# Substitutions in a minibinder against Desulfurococcus inositol monophosphatase

The surface covered by the binder, on inositol monophosphatase from Desulfurococcus, consists of a helix, the strands beside it and nearby loops, with hydrophobic side chains set among charged ones. The 64-residue minibinder laid two helices across it. Every structure and every verdict on binding here came from computation, not from experiment.

Target sequence: MHVDSSIVDASRRILAGLKTLLREHYGDAYYGNVVGEGVSGDVTRRIDLLAEEYVVEEFSRAGFNTWVISEEKGVYKLRERAEYIVLLDPLDGSLNYASQIPFSSVSIAVYKASDPPPLLHEAIYGVVASIFSDIQVEYVNGKVLYNGRVFEQRAGKNTGFKVASIYFDSVEELSILRDMFMNHTGGFKLRVMGSAALEATLAALGLIDYFISLTGRLRNTDVALAVATAERLGGRVLVDPPLSNLRVDGVKILRRLAIGSSRDAFMEELRNRWFSGG

Starting binder: SEEQRRRINEAFDRALEILRRSEARGGISDDDLLAAKVTVFKAFNPDEPDIDSYFNPAAVARNR

In silico complex, binder last:
Amino acid sequence: MHVDSSIVDASRRILAGLKTLLREHYGDAYYGNVVGEGVSGDVTRRIDLLAEEYVVEEFSRAGFNTWVISEEKGVYKLRERAEYIVLLDPLDGSLNYASQIPFSSVSIAVYKASDPPPLLHEAIYGVVASIFSDIQVEYVNGKVLYNGRVFEQRAGKNTGFKVASIYFDSVEELSILRDMFMNHTGGFKLRVMGSAALEATLAALGLIDYFISLTGRLRNTDVALAVATAERLGGRVLVDPPLSNLRVDGVKILRRLAIGSSRDAFMEELRNRWFSGG
Amino acid sequence: SEEQRRRINEAFDRALEILRRSEARGGISDDDLLAAKVTVFKAFNPDEPDIDSYFNPAAVARNR
């Protein structure tokens, strides 16, 4: 009864509908208003709830035996038993969306249900799609597709600068980043664009050199595709808790995540400072 | 370069001071966090004029 291509077809159709819905409400202050907090403590806006409700209802109507784990409300058991688990962030970068900054995304990751539950990097299908640009990255049965085309290997050389997406919120985090940058030569360009799902995915492809989040507020729902993609393409994933402890059975906080190249001194120093013992 | 490293190190000093003062006042405020981030990120991107659009306080102060 496992027809991965048919749950894949459902996921693609639902994504298309969700992008239409999100584009239709863009710029509407009513939907940008804060209405509460999600299960992980992050701010929830009306548009977040609308998007989540849409996706959950569409998976219910698709008729697969599915549980949906979503950013805002947590676990939806659409059937008594699950054949599939869907890990969902229906709008990553909702502050950007509410502020009319067109850098937001959708993240969907599909797993075969198992006992014990699957690990974060074991998706059978995943997608991160920009809402307002053509960027779409899929993971389909062990293949990575960038805008519908097979992406065989991590992107290679950049133009002499390392591009890093870096999130930090504290004195301790900033102090350690200082030490790391002072220990490494070479040019860096730093970015914070407001969608961790997109930025982590770009790092997994090697299109930017690093994605680093030290904030303790990152969720498994944001980065499931990026982790699967990095693993498939031979990149380096540093995560706390370690991947062996990241079962897909709820919304989980990742204290730290770093994605980059597998043979990289900066990544090795990150491991030593923030990920050792793991 | 040595000048680039000195500039970056000085930016980290300023950003750390901002955050430490904020923490002493009862916790790091969004305005102080943004100011610290802008300080560090501009030091890495000194000649990139478009980078300032990503540091508009209303748009990028805190990603949630």

Each variant was compared with the parent sequence, meaning the best design up to that point. Substitutions always refer to the binder.

## Ala15 to Phe

Ala15, in the first helix, only grazed target Leu174. Phenylalanine was predicted to destabilize the complex severely. No reliable binding pose emerged, perhaps because the ring could not fit where a methyl group had been.

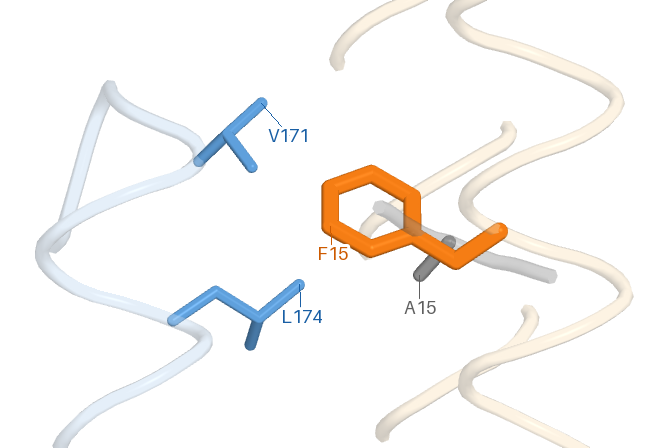
Ala15 to Phe near target Val171 and Leu174, with the old side chain gray, the new one orange and target residues blue. These views use one predicted model apiece and draw its polar contacts as dashes; the text follows the consensus of the predictions, so the two can differ.

## Tyr54 to Leu

Tyr54, in the loop after the second helix, brushed target Val192. With leucine, the modelled interface was essentially unchanged. The contact stayed marginal, suggesting that the ring contributed little, and a hydrogen bond gained between binder Arg5 and target Thr185 brought no evident benefit.

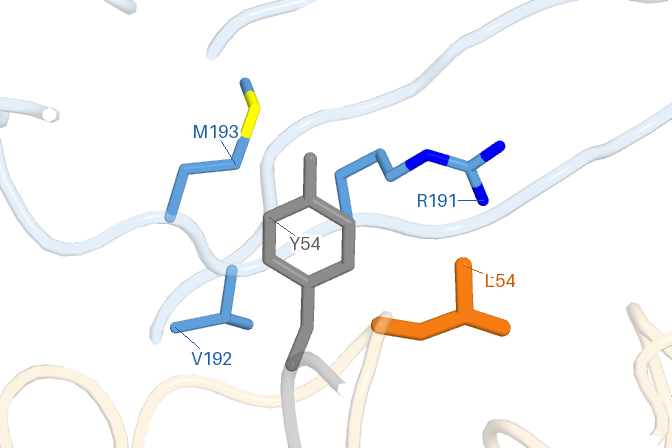
Tyr54 to Leu beside target Arg191, Val192 and Met193.

## Asn9 to Asp

In the first helix, Asn9 hydrogen-bonded to target Arg178 and lay against Met182. The aspartate variant was expected to bind about as well as its parent. The hydrogen bond became a salt bridge, which may have added little because binder Asp13 already paired with that arginine.

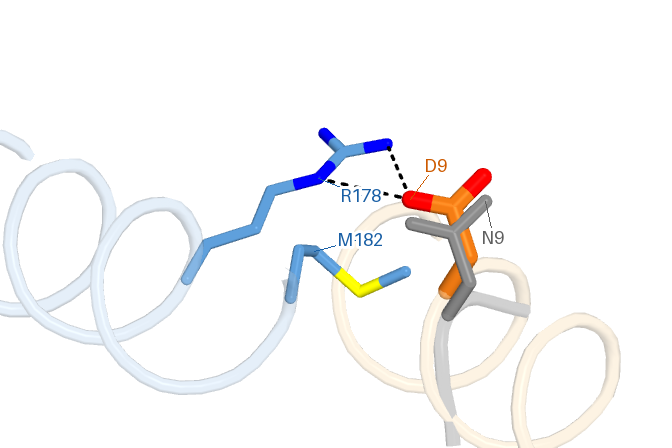
Asn9 to Asp with target Arg178 and Met182.

## Asn45 to Asp

Just beyond the second helix, Asn45 touched target Lys189 and hydrogen-bonded to Arg191 and the backbone of Leu190. Aspartate was predicted to stabilize the complex, and this variant became the parent sequence.

Asp45 formed a salt bridge with Lys189, while the hydrogen bonds disappeared, as did a salt bridge from binder Glu48 to Arg191. The new charge pair may have outweighed those losses in this sequence.

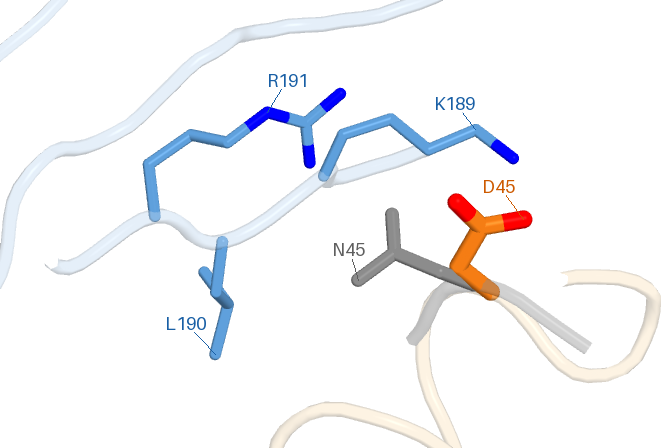
Asn45 to Asp alongside target Lys189, Leu190 and Arg191.

## Leu16 to Tyr

Leu16, in the first helix, rested on target Leu174 and Ser175. The modelled interface deteriorated with tyrosine. Yet the ring also reached Val171 and Arg178, and the new residue hydrogen-bonded to Ser175. The contacts do not explain the decline, though a rigid ring may fit poorly between helices.

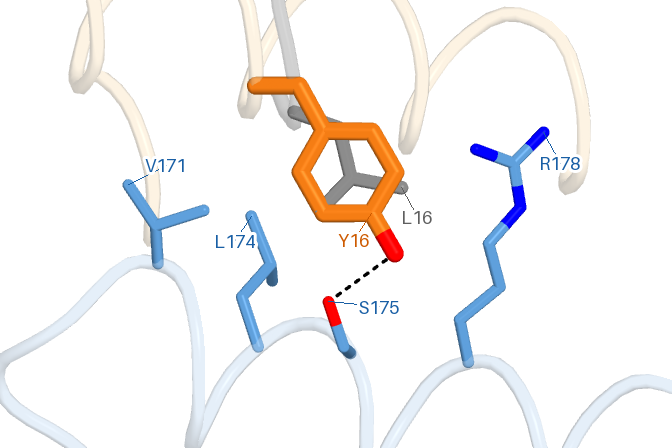
Leu16 to Tyr against target Val171, Leu174, Ser175 and Arg178.

## Leu19 to Met

A turn further along, Leu19 contacted target Val171 and Leu174. Methionine left predicted stability about level. Its flexible chain extended to Phe168 and Ser170, but binder Leu16 lost touch with Ser175, so gain and loss may have cancelled.

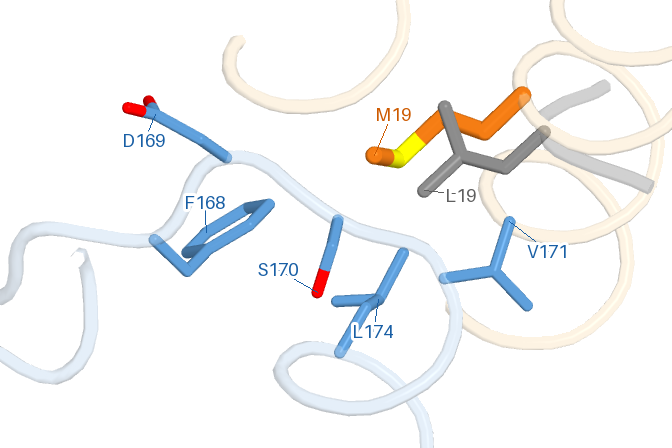
Leu19 to Met among target Phe168, Asp169, Ser170, Val171 and Leu174.

## Phe44 to Leu

Phe44, in the second helix, nestled against target Phe181, Phe188 and Leu190. The leucine variant was expected to be a much weaker binder. It no longer reached Phe188, and binder Phe41 lost contact with Arg191. Leucine probably matched the shape of this hydrophobic patch poorly.

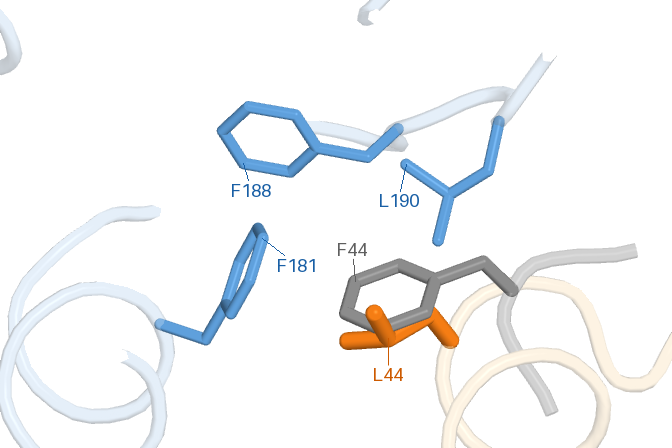
Phe44 to Leu with target Phe181, Phe188 and Leu190.

## Phe12 to Gln

From the first helix, Phe12 pressed against target Leu174, Leu177, Arg178 and Phe181. With glutamine, the modelled interface deteriorated sharply, and the binder could not be placed with confidence. A polar amide was likely a poor replacement for a ring in such nonpolar surroundings.

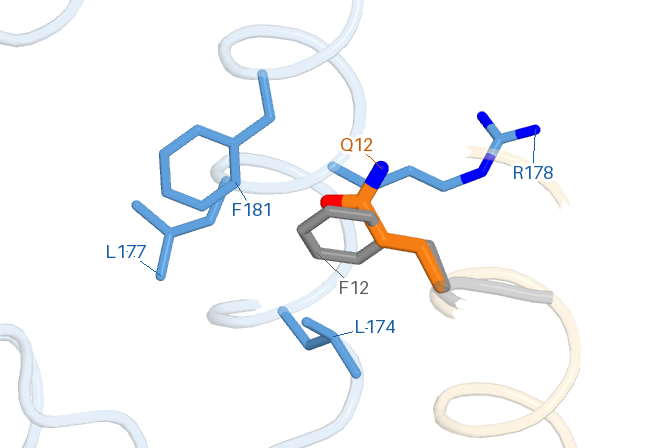
Phe12 to Gln near target Leu174, Leu177, Arg178 and Phe181.

## Lys37 to Tyr

In the parent sequence, Lys37 of the second helix lay against target Phe168, hydrogen-bonded to its backbone and formed a salt bridge with Asp169. Tyrosine was predicted to stabilize the complex and was carried forward alongside Asp45.

The salt bridge was gone, but Tyr37 kept the contacts with Phe168 and reached Val192. Binder Leu33 now met Phe168, while binder Phe55 and Ala59 settled onto Val192. Broader nonpolar packing was apparently worth more than the charge pair.

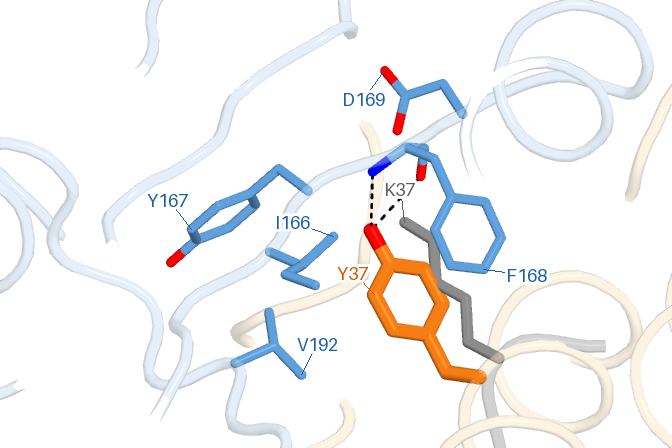
Lys37 to Tyr amid target Ile166, Tyr167, Phe168, Asp169 and Val192.

## Asp45 to Asn

With Tyr37 in place, Asp45 still touched target Lys189 and formed a salt bridge with it. The asparagine variant was expected to be a stronger binder and became the parent sequence.

The hydrogen bonds to Arg191 and the Leu190 backbone returned, and binder Arg5, Ile8 and Asn9 gained packing against Met182. Meanwhile, Ile8 lost contact with target Thr185, Tyr37 with Val192, and binder Asn56 with Ile101. The opposite substitution had helped when Lys37 was present, so the preference here seemed to depend on the rest of the binder. The contacts alone do not explain the reversal.

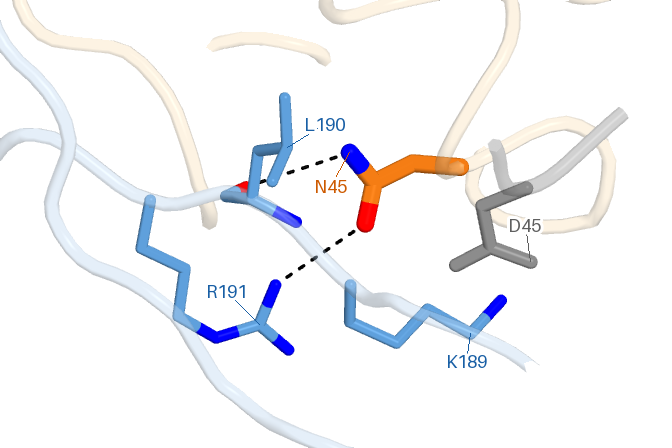
Asp45 to Asn alongside target Lys189, Leu190 and Arg191.

## Asn9 to Asp with Tyr37 present

In this parent, Asn9 touched only target Met182. Aspartate was predicted to neither stabilize nor destabilize the complex appreciably. As before, it formed a salt bridge with Arg178, which was plausibly redundant beside binder Asp13.

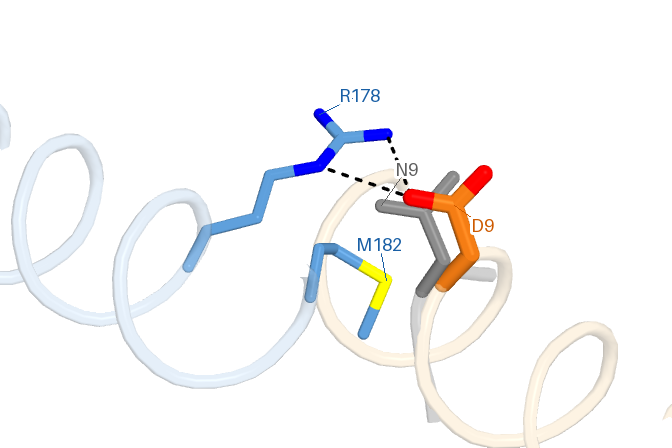
Asn9 to Asp beside target Arg178 and Met182.

## Asp13 to Glu

Asp13, in the first helix, formed a salt bridge with target Arg178. The modelled interface held steady with glutamate. The bridge survived, suggesting that the flexible arginine could accommodate either length of acidic side chain.

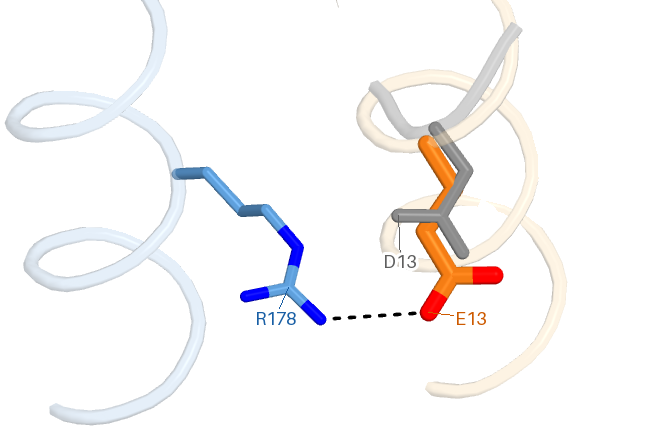
Asp13 to Glu facing target Arg178.

## Asn63 to Asp

Near the end of the binder's tail, Asn63 skimmed target Gly41, Asp42 and Val43. No real change in binding was expected from aspartate. It grazed only Val43, and binder Asn56 regained contact with Ile101. The position was probably too peripheral for its charge to matter.

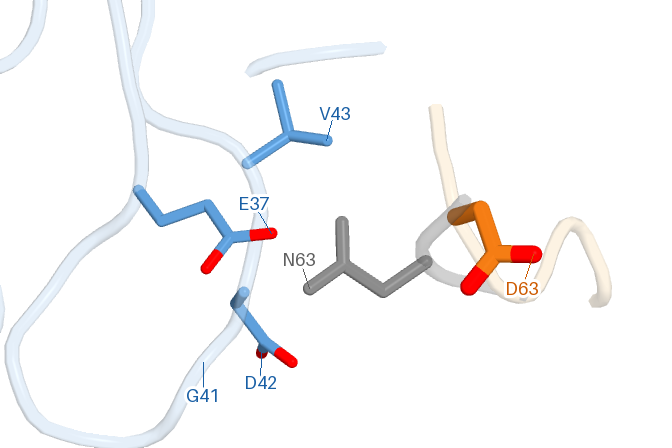
Asn63 to Asp near target Glu37, Gly41, Asp42 and Val43.

## Arg20 to Lys

Arg20, in the first helix, leaned on target Val171 and sat close to the similarly charged Arg178. Lysine gave a complex of comparable predicted stability. It kept the Val171 contact and avoided Arg178, which hydrogen-bonded to binder Asn9 again. Any repulsion had presumably been mild.

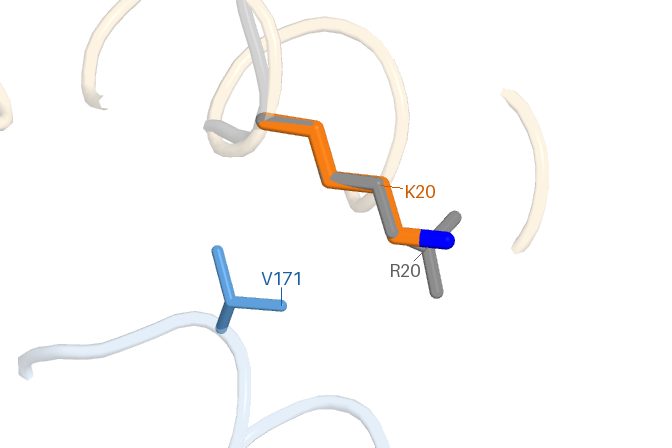
Arg20 to Lys next to target Val171.

## Ala58 to Leu

Ala58, in the tail, touched target Leu95. The leucine variant was expected to be neither a stronger nor a weaker binder. It reached Ile101 as well, but extra packing from a possibly mobile loop seemed to count for little.

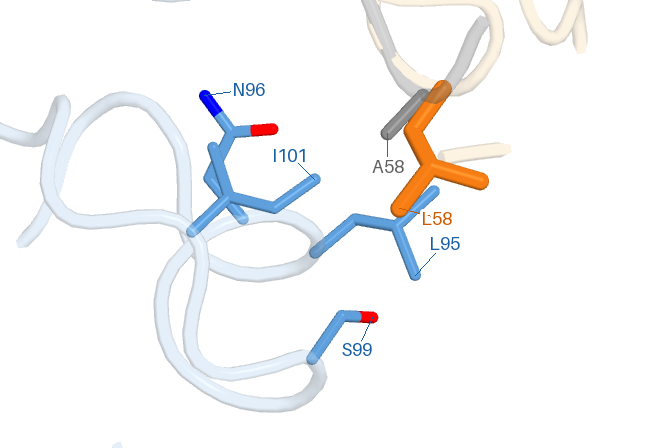
Ala58 to Leu with target Leu95, Asn96, Ser99 and Ile101.

## Asn63 to Arg

Asn63 had only glancing contact with target Gly41, Asp42 and Val43. With arginine, the modelled interface stayed much the same. The longer chain lay against Val43 without forming a salt bridge. Tolerance of both charges suggested that little depended on this position.

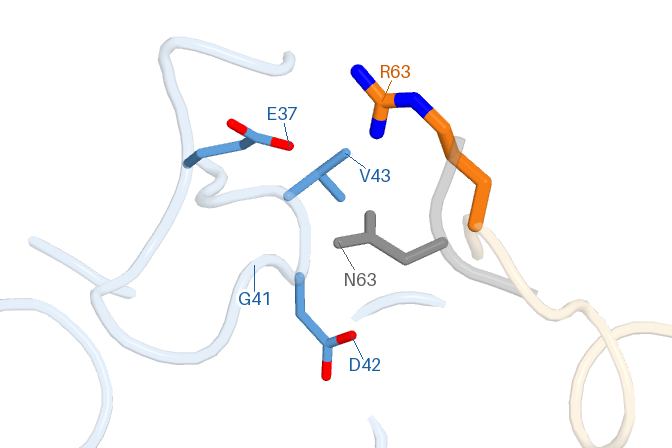
Asn63 to Arg near target Glu37, Gly41, Asp42 and Val43.

## Phe44 to Trp

Phe44 sat against target Phe181, Phe188 and Leu190. Tryptophan was predicted to destabilize the complex greatly. It touched the same residues, but binder Asn45 lost its hydrogen bond to the Leu190 backbone, and binder Val60 lost contact with Tyr167. The bulkier ring may have shifted the binder. Taken with the leucine result, this pointed to a site closely matched to phenylalanine.

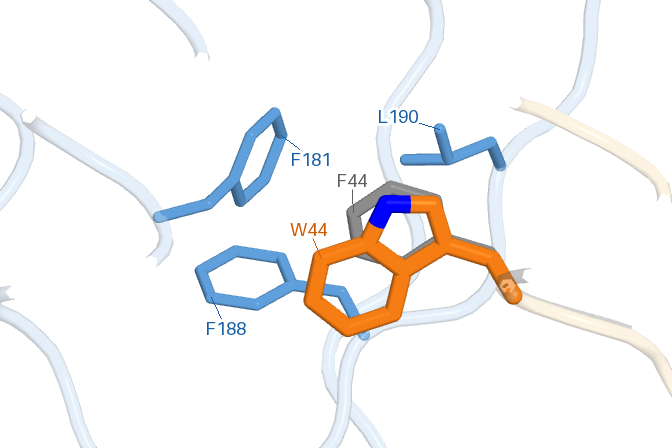
Phe44 to Trp against target Phe181, Phe188 and Leu190.

## The resulting design

The best design was the parent sequence obtained when position 45 returned to asparagine.

Final binder: SEEQRRRINEAFDRALEILRRSEARGGISDDDLLAAYVTVFKAFNPDEPDIDSYFNPAAVARNR

It differed from the start only by Lys37 to Tyr, yet it was expected to be a much stronger binder, and its interface was modelled with confidence. Tyr37 lay against target Tyr167 and Phe168 and hydrogen-bonded to the Phe168 backbone. The tail also engaged the target, with binder Tyr54 and Asn56 making backbone hydrogen bonds to Val192.

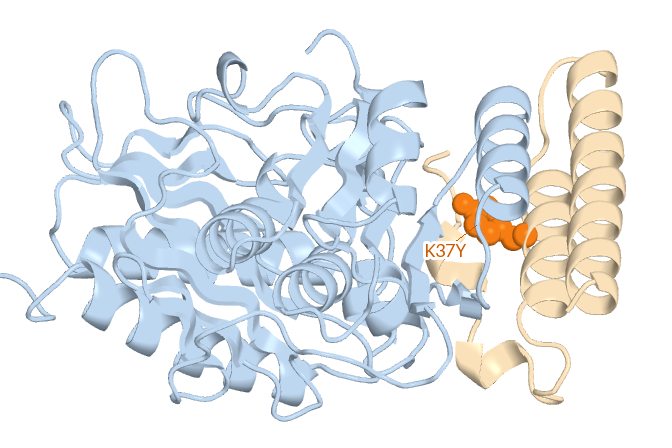
The final complex, with the target pale blue, the binder pale orange and the side chain that differs from the start as orange spheres.

## What this target wants from a binder

The predictions favored a closely fitted hydrophobic core. Its key members were binder Phe12, against target Leu174, Leu177 and Phe181, and binder Phe44, against target Phe181, Phe188 and Leu190. Binder Phe41 covered target Leu190 through Val192 but was never varied. Along the target helix, the models favored a small residue at binder position 15 and leucine at 16, and accepted leucine or methionine at 19.

Beside target Phe168, they preferred tyrosine to lysine at position 37, even at the cost of a salt bridge. With that tyrosine present, they favored asparagine at 45, hydrogen-bonded to target Arg191 and the Leu190 backbone. Either acidic residue at 13 could pair with target Arg178, and the substitutions tried at 9, 20, 54, 58 and 63 made little difference.

The predictions argued against aromatic bulk at 15 or 16, a polar side chain at 12, and anything tried at 44 that was smaller or larger than phenylalanine. Additional contacts alone did not reliably improve the modelled interface.